# Reshaping a minibinder for a Wolfebacteria protein

The target was an RNA polymerase alpha subunit C-terminal domain-containing protein from Candidatus Wolfebacteria.

Target sequence: MNRKFINKKGRKMKNSSEQKRLTVIKFLLGFASSTELIDDRIKNIMERVLVEGETLVRIAKDLDLSAPYVGQLFRVGFSKIRHGLSFLGEKDMASAKENLSEFSTLSIRAQNCLKRSGIKNFDDLKKFSKPDLLGCSNFGKKSLVEIEEFLAKKGLPPLKD

Starting binder: DDERNFRLLSLIARSLAYMSDEKTREKIAKESISLGKKVLSPENFEKLKPIVEEALAYAASNQ

Modelled complex:
Amino acid sequence: MNRKFINKKGRKMKNSSEQKRLTVIKFLLGFASSTELIDDRIKNIMERVLVEGETLVRIAKDLDLSAPYVGQLFRVGFSKIRHGLSFLGEKDMASAKENLSEFSTLSIRAQNCLKRSGIKNFDDLKKFSKPDLLGCSNFGKKSLVEIEEFLAKKGLPPLKD
Amino acid sequence: DDERNFRLLSLIARSLAYMSDEKTREKIAKESISLGKKVLSPENFEKLKPIVEEALAYAASNQ
Repeated sequence: MNRKFINKKGRKMKNSSEQKRLTVIKFLLGFASSTELIDDRIKNIMERVLVEGETLVRIAKDLDLSAPYVGQLFRVGFSKIRHGLSFLGEKDMASAKENLSEFSTLSIRAQNCLKRSGIKNFDDLKKFSKPDLLGCSNFGKKSLVEIEEFLAKKGLPPLKD
Repeated sequence: DDERNFRLLSLIARSLAYMSDEKTREKIAKESISLGKKVLSPENFEKLKPIVEEALAYAASNQ
């Protein structure tokens, strides 16, 4: 009896928890569309199914498409969102925690430069020179000074020339 | 439930770290905080805030 309700036209009896969940789903779909993980047609289909509770058959009729094809578009959208968020969140979260634990006092700009360069810890950082870091996009002399001050505070050797 | 909503908002927040468009990034961050305040428990909302802030700071360092 866990069949999800169809709340399209008869949306009454929504409790506070259900309303909150639907609002988060709608936000997620807006985010996925704005970041081009899904296009607007797929966003519309997913929103109609997940938030409005419409059937694939009804959506297909309205769009003059086959129900199997609408189902395919829904599954493609779900897959793209799942992979896009999972790839970014899980992989980058592990890297972000590692970087923060070692470089937490640096500005985020400096931390991002180190991460893009594959620098995960002090042992990695020791192998890079000042010119190597200055070659990074959006990395400037101010960030370089910050890294040098950071190394001095930790009692580590300065960057190579 | 509360934990599921928190995980979803946290994933979106962490994704902001790698978004290049500053205006869109800031807009989504503001919307995430506003929504998190409304839909999360106080405990999970307090956990969400630093995640968003760290992601924005991370992204700004990439500019």

All structures and binding changes here were computed, not measured in the lab.

## 1. Ile12→Gln

The predicted outcome of Ile12→Gln was a loss of affinity. Ile12, on the binder's first helix, had nestled against the target's Phe27, Leu28 and Phe31. The mutant could not be placed reliably, but a polar amide was probably a poor match for that greasy patch.

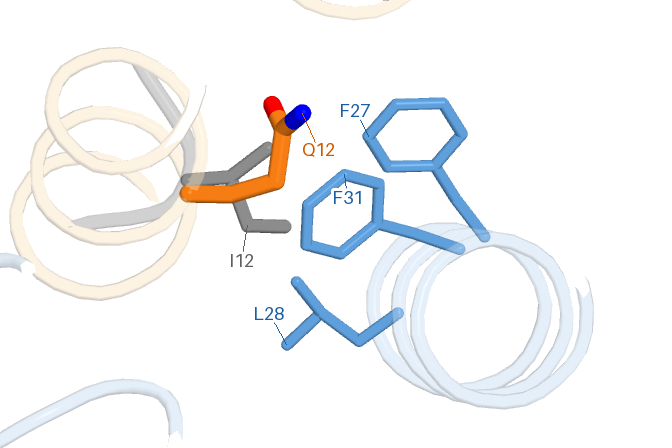
Ile12→Gln beside the target's Phe27, Leu28 and Phe31, with the old side chain gray, the new one orange and target residues blue. Dashes in these pictures mark polar contacts in a single prediction; the description keeps to bonds found in a majority of the models.

## 2. Arg14→Gln and Ala60→Leu

The mutant carrying Arg14→Gln and Ala60→Leu was predicted to engage the target less strongly than the working design, still the starting binder. Arg14 had rested on the target's Met93, while Ala60, on the third helix, had no lasting contact. Losing arginine's reach may have mattered, but with two replacements and no dependable pose, the cause stayed open.

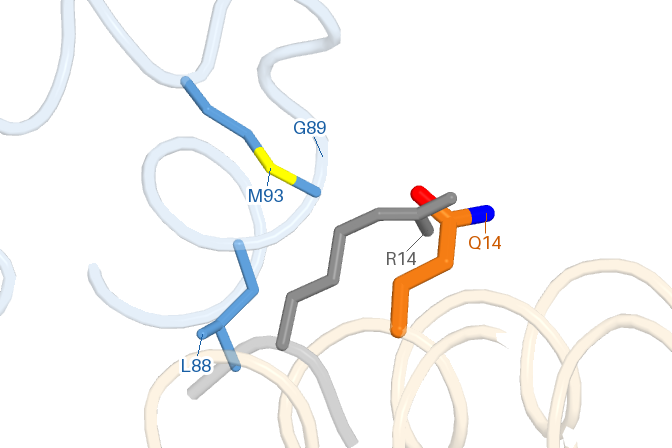
Arg14→Gln with the target's Leu88, Gly89 and Met93.

## 3. Glu31→Lys and Ala59→Tyr

Applied together, Glu31→Lys and Ala59→Tyr were predicted to be detrimental to binding. The binder's Glu31, on the second helix, had lain against the target's Phe27, and Ala59 had no regular partner. One replacement reversed a charge and the other added bulk. The resulting pose was too uncertain to single out either.

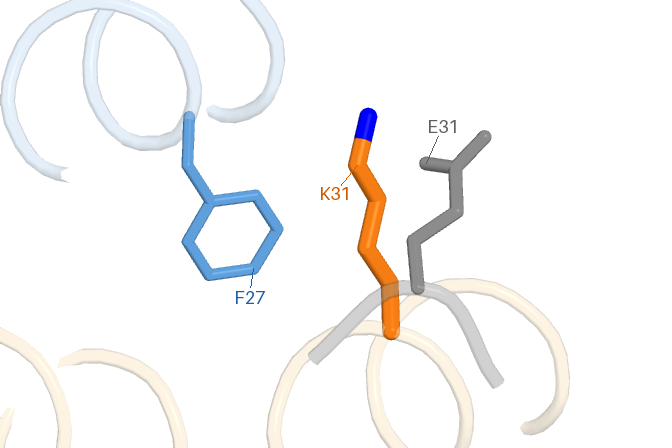
Glu31→Lys next to the target's Phe27.

## 4. Tyr18→Val

With Tyr18→Val, the binder was modelled to bind about as tightly as the working design, which stayed in place. Tyr18, at the end of the first helix, had leaned on the target's Asp92 and Lys115, whereas valine only grazed the target's Leu88. The ring's contacts were apparently dispensable.

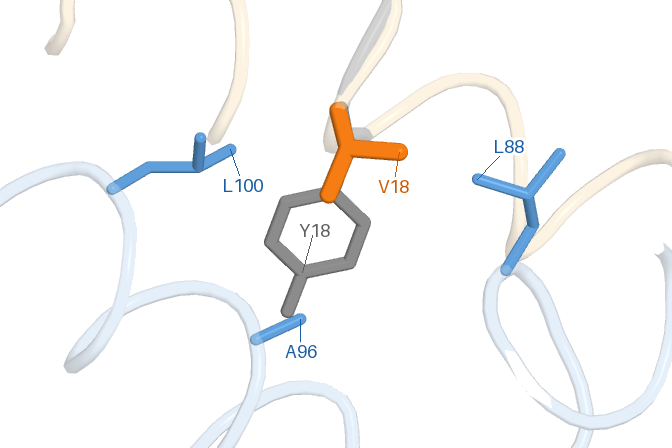
Tyr18→Val with the target's Leu88, Ala96 and Leu100, the old binder overlaid on the new pose.

## 5. Ile28→Tyr

For Ile28→Tyr, the prediction was a gain of affinity. On the binder's second helix, isoleucine had reached only the target's Phe31. Tyrosine lay against the target's Phe27, Phe31 and Ser34, and hydrogen-bonded to Ser34 and the backbone of Gly30. It probably suited the spot because its ring could cover aromatic surface while its hydroxyl met the polar rim.

The pose shifted, bringing the binder's Arg4 near the like-charged Arg21 of the target. This mutant became the working design.

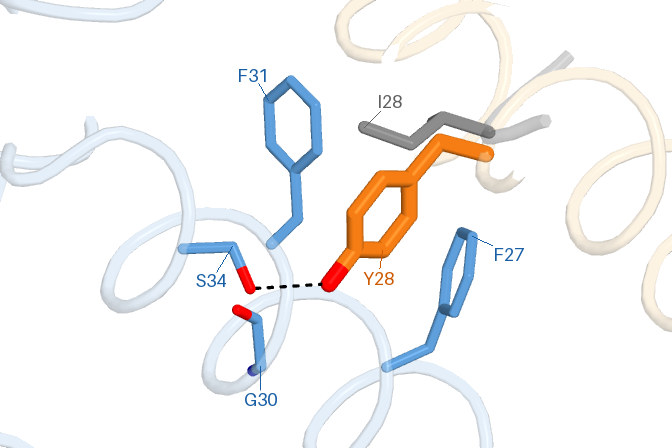
Ile28→Tyr among the target's Phe27, Gly30, Phe31 and Ser34.

## 6. Tyr18→Phe

The Tyr18→Phe mutant was computed to engage the target about as strongly as the working design and was not kept. Tyrosine had touched the target's Asp92 and hydrogen-bonded to its backbone. Phenylalanine, lacking the hydroxyl, settled on the target's Met93 in a shifted pose. The hydrogen bond seemed to be worth little, or else the new nonpolar contact made up for it.

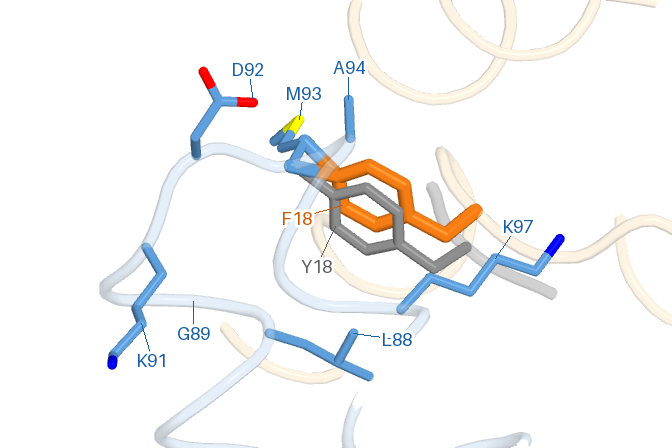
Tyr18→Phe near the target's Leu88, Asp92 and Met93.

## 7. Tyr18→Phe and Lys49→Gln

Combining Tyr18→Phe with Lys49→Gln was predicted to be roughly neutral for binding, so the working design stood. This time the binder's Phe18 traded the target's Asp92 for Leu88 and Leu100. Position 49, on the third helix, made no consistent contact before or after, while the binder's Tyr58 picked up the target's Lys97. Position 18 looked able to change partners with little consequence.

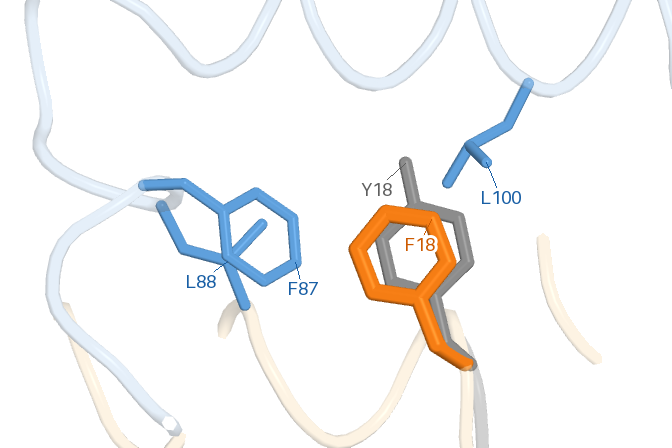
Tyr18→Phe with the target's Phe87, Leu88 and Leu100, the old binder overlaid on the new pose.

## 8. Val39→Leu

With Val39→Leu, the binder was expected to hold the target more loosely. Valine, on the second helix, had fitted against the target's Lys20 and Val24. Leucine kept Lys20 but swapped Val24 for Thr23, and as the pose moved, the binder's Leu35 also lost Val24. The longer side chain may have propped the helix away from that hydrophobic contact.

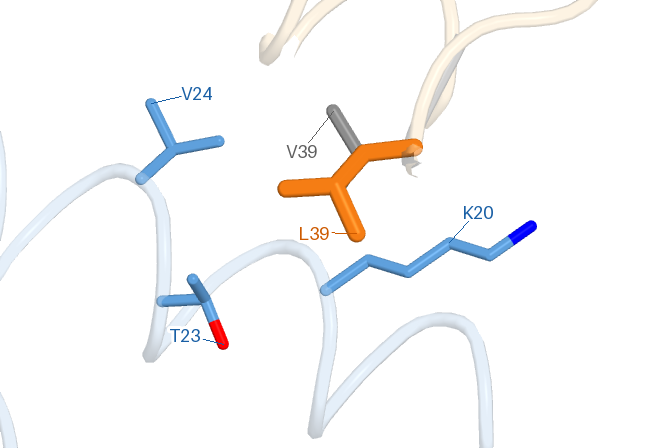
Val39→Leu with the target's Lys20, Thr23 and Val24, the old binder overlaid on the new pose.

## 9. Asp1→Ala

Asp1→Ala brought essentially no change in predicted affinity and was left behind. The pose shifted, but both residues merely brushed the target's Ser17. The charge at the binder's tip evidently contributed little at this stage.

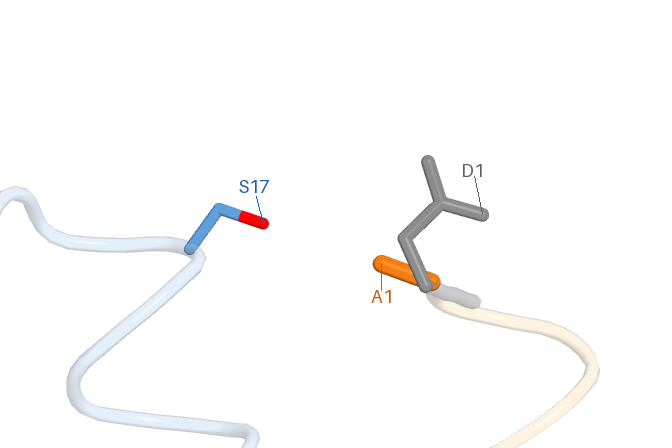
Asp1→Ala near the target's Ser17.

## 10. Ser15→Phe and Val39→Tyr

The mutant with Ser15→Phe and Val39→Tyr was predicted to engage the target far less strongly than the working design. The binder's Ser15 had sat against the target's Phe31, and Val39 against Lys20 and Val24. No trustworthy pose emerged. Large rings could have crowded either site, in keeping with leucine's result at position 39, but their effects could not be separated.

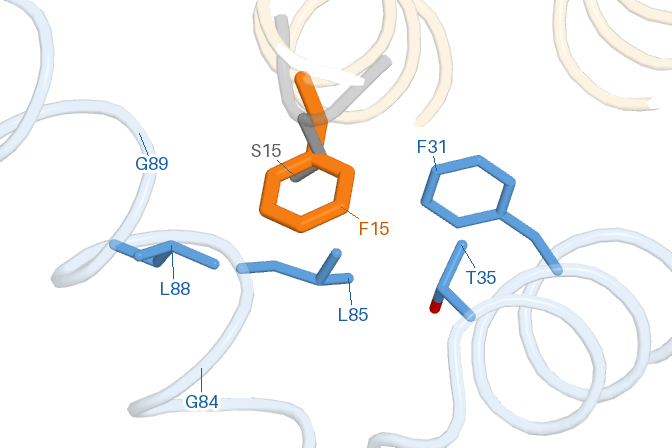
Ser15→Phe with nearby target residues, including Phe31, Thr35, Leu85 and Leu88.

## 11. Asn5→Tyr and Leu16→Met

Together, Asn5→Tyr and Leu16→Met, both on the first helix, were predicted to harm binding. Tyrosine kept asparagine's contact with the target's Val24, but methionine did not maintain leucine's hold on the target's Phe31.

In the altered pose, the binder's Leu8 left Val24 and its Arg4 moved away from the target's Arg21. The binder's Leu11 met the target's Gly89, and Arg14 formed a salt bridge with the target's Asp92. The lost hydrophobic packing seemingly outweighed these gains, though neither replacement was tested alone.

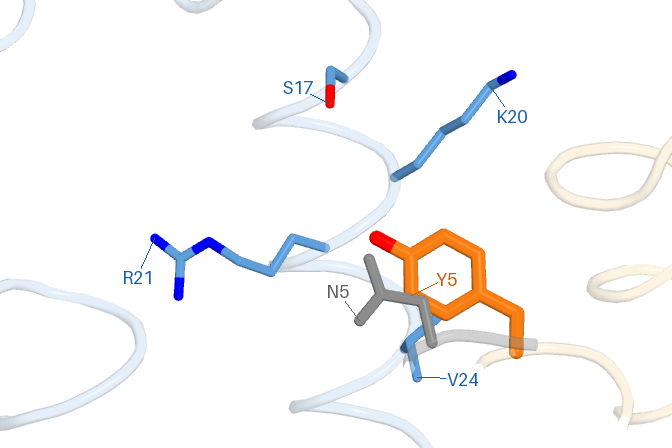
Asn5→Tyr with the target's Ser17, Lys20, Arg21 and Val24.

## 12. Ile12→His and Ser32→Met

With Ile12→His and Ser32→Met, the binder was modelled to bind much more loosely, and its placement was unreliable. Ile12 had covered the target's Phe27, Leu28 and Phe31, and the binder's Ser32 had tucked against Phe27. As with glutamine earlier, a polar group at position 12 may have clashed with its oily surroundings. Methionine's extra length could also have contributed.

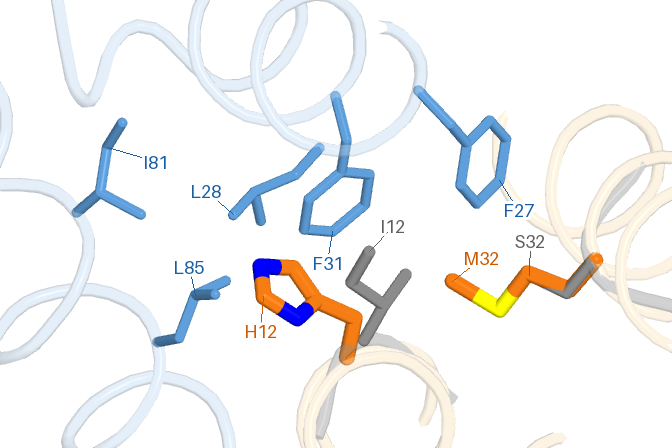
Ile12→His and Ser32→Met with the target's Phe27, Leu28, Phe31, Ile81 and Leu85, the mutant overlaid on the earlier design's pose.

## 13. Glu31→Val

The computed result of Glu31→Val was a large loss of affinity. Valine still touched the target's Phe27, as glutamate had, although the binder's neighbouring Ser32 lost its contact with that ring. So small a change hardly explained the drop. Since the mutant with lysine here had also fared worse, glutamate's negative charge may have mattered.

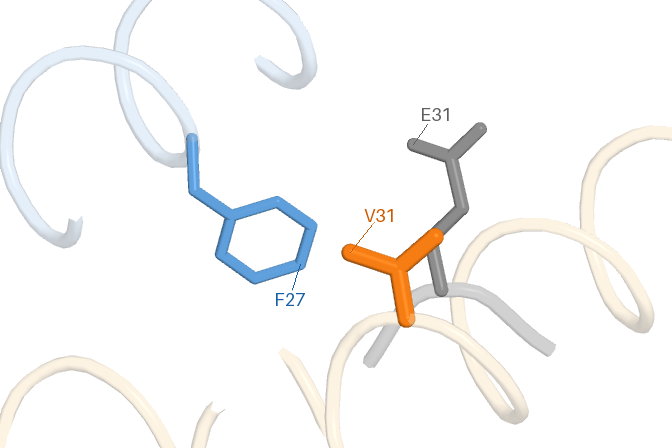
Glu31→Val against the target's Phe27.

## 14. Glu54→Val

The Glu54→Val mutant was predicted to engage the target more strongly and became the working design. Glutamate, on the third helix, had made no sustained contact. Valine packed against the target's Met93, Ala96 and Lys97, probably because a compact, uncharged side chain was easier to bury there.

The pose also changed. The binder's Arg14 gained packing on the target's Phe87 and a backbone-to-backbone hydrogen bond with Leu88, while Asp1 hydrogen-bonded to the target's Ser17.

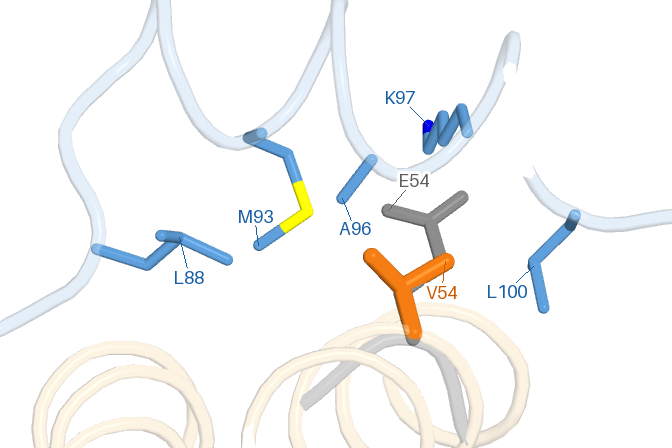
Glu54→Val with the target's Leu88, Met93, Ala96, Lys97 and Leu100, the old binder overlaid on the new pose.

## 15. Leu8→Thr and Tyr18→Val

Applied as a pair, Leu8→Thr and Tyr18→Val were predicted to benefit binding, and both entered the working design. On the first helix, Leu8 had touched the target's Val24. Threonine kept that contact, added the target's Leu28 and hydrogen-bonded to its Arg21. Val18 lay on the target's Ser86, Phe87 and Leu88, just as tyrosine had by then, and the binder's Arg14 exchanged packing on Leu88 for Glu90.

Threonine's methyl and hydroxyl plausibly suited this half-greasy, half-polar site. However, Tyr18→Val had been tested alone only in an earlier design, so the credit belonged to the pair.

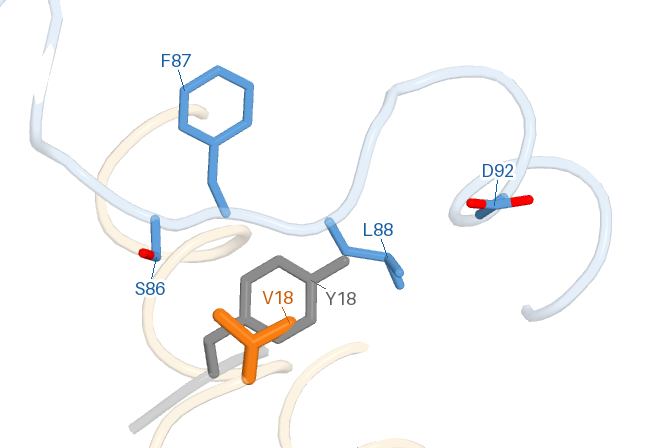
Tyr18→Val beside the target's Ser86, Phe87, Leu88 and Asp92.

## 16. Arg14→Gln

With Arg14→Gln alone, the binder was expected to bind far more loosely than the working design. Arginine had packed on the target's Phe87, Glu90 and Met93, formed a salt bridge with Glu90 and hydrogen-bonded to the backbone of Leu88. Glutamine retained only Met93.

As the pose slipped, the binder's Leu11 lost the target's Leu85 and Phe87, and Ser15 lost its hydrogen bond to the target's Ser86 backbone. Arginine's length and charge had apparently anchored the first helix to this loop.

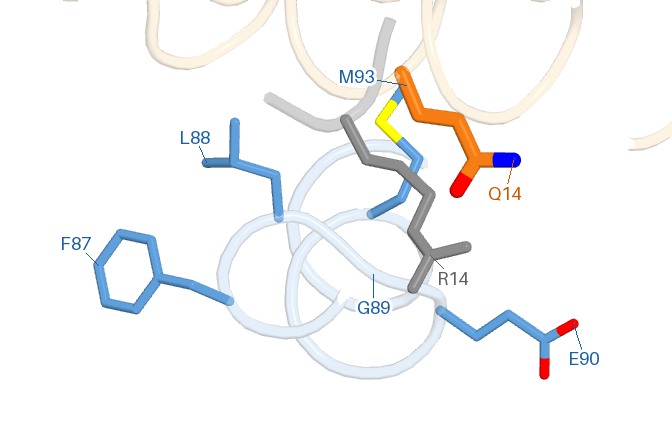
Arg14→Gln with the target's Phe87, Leu88, Gly89, Glu90 and Met93.

## What this target wants from a binder

The best design came from mutant 15 and carried Leu8→Thr, Tyr18→Val, Ile28→Tyr and Glu54→Val. It was predicted to bind far better than the starting binder, with a confidently modelled interface.

Final binder: DDERNFRTLSLIARSLAVMSDEKTREKYAKESISLGKKVLSPENFEKLKPIVEVALAYAASNQ

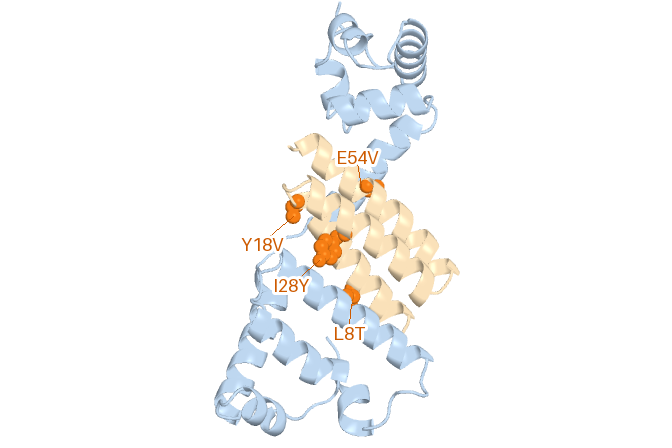
The whole final complex, with the target pale blue, the binder pale orange and side chains that differ from the start as orange spheres.

The predictions favored hydrophobic cover for the target's Val24, Phe27, Leu28 and Phe31, supplied by the binder's Leu9, Ile12, Leu16, Leu35 and Val39. At the rim, they favored side chains that could both pack and hydrogen-bond: tyrosine at binder position 28 and, less certainly, threonine at 8.

Along the target's loop from Leu85 to Gly89 and the helix after it, they favored a long, positive arginine at binder position 14 and a small, nonpolar valine at 54, supported by Leu11 and Ser15. Binder position 18 accepted tyrosine, phenylalanine or valine.

The predictions argued against polar residues at binder position 12, side chains larger than valine at 39, and giving up Arg14 or Glu31. Bulk at 15 and 32 was suspect too, though it was only tried alongside other replacements.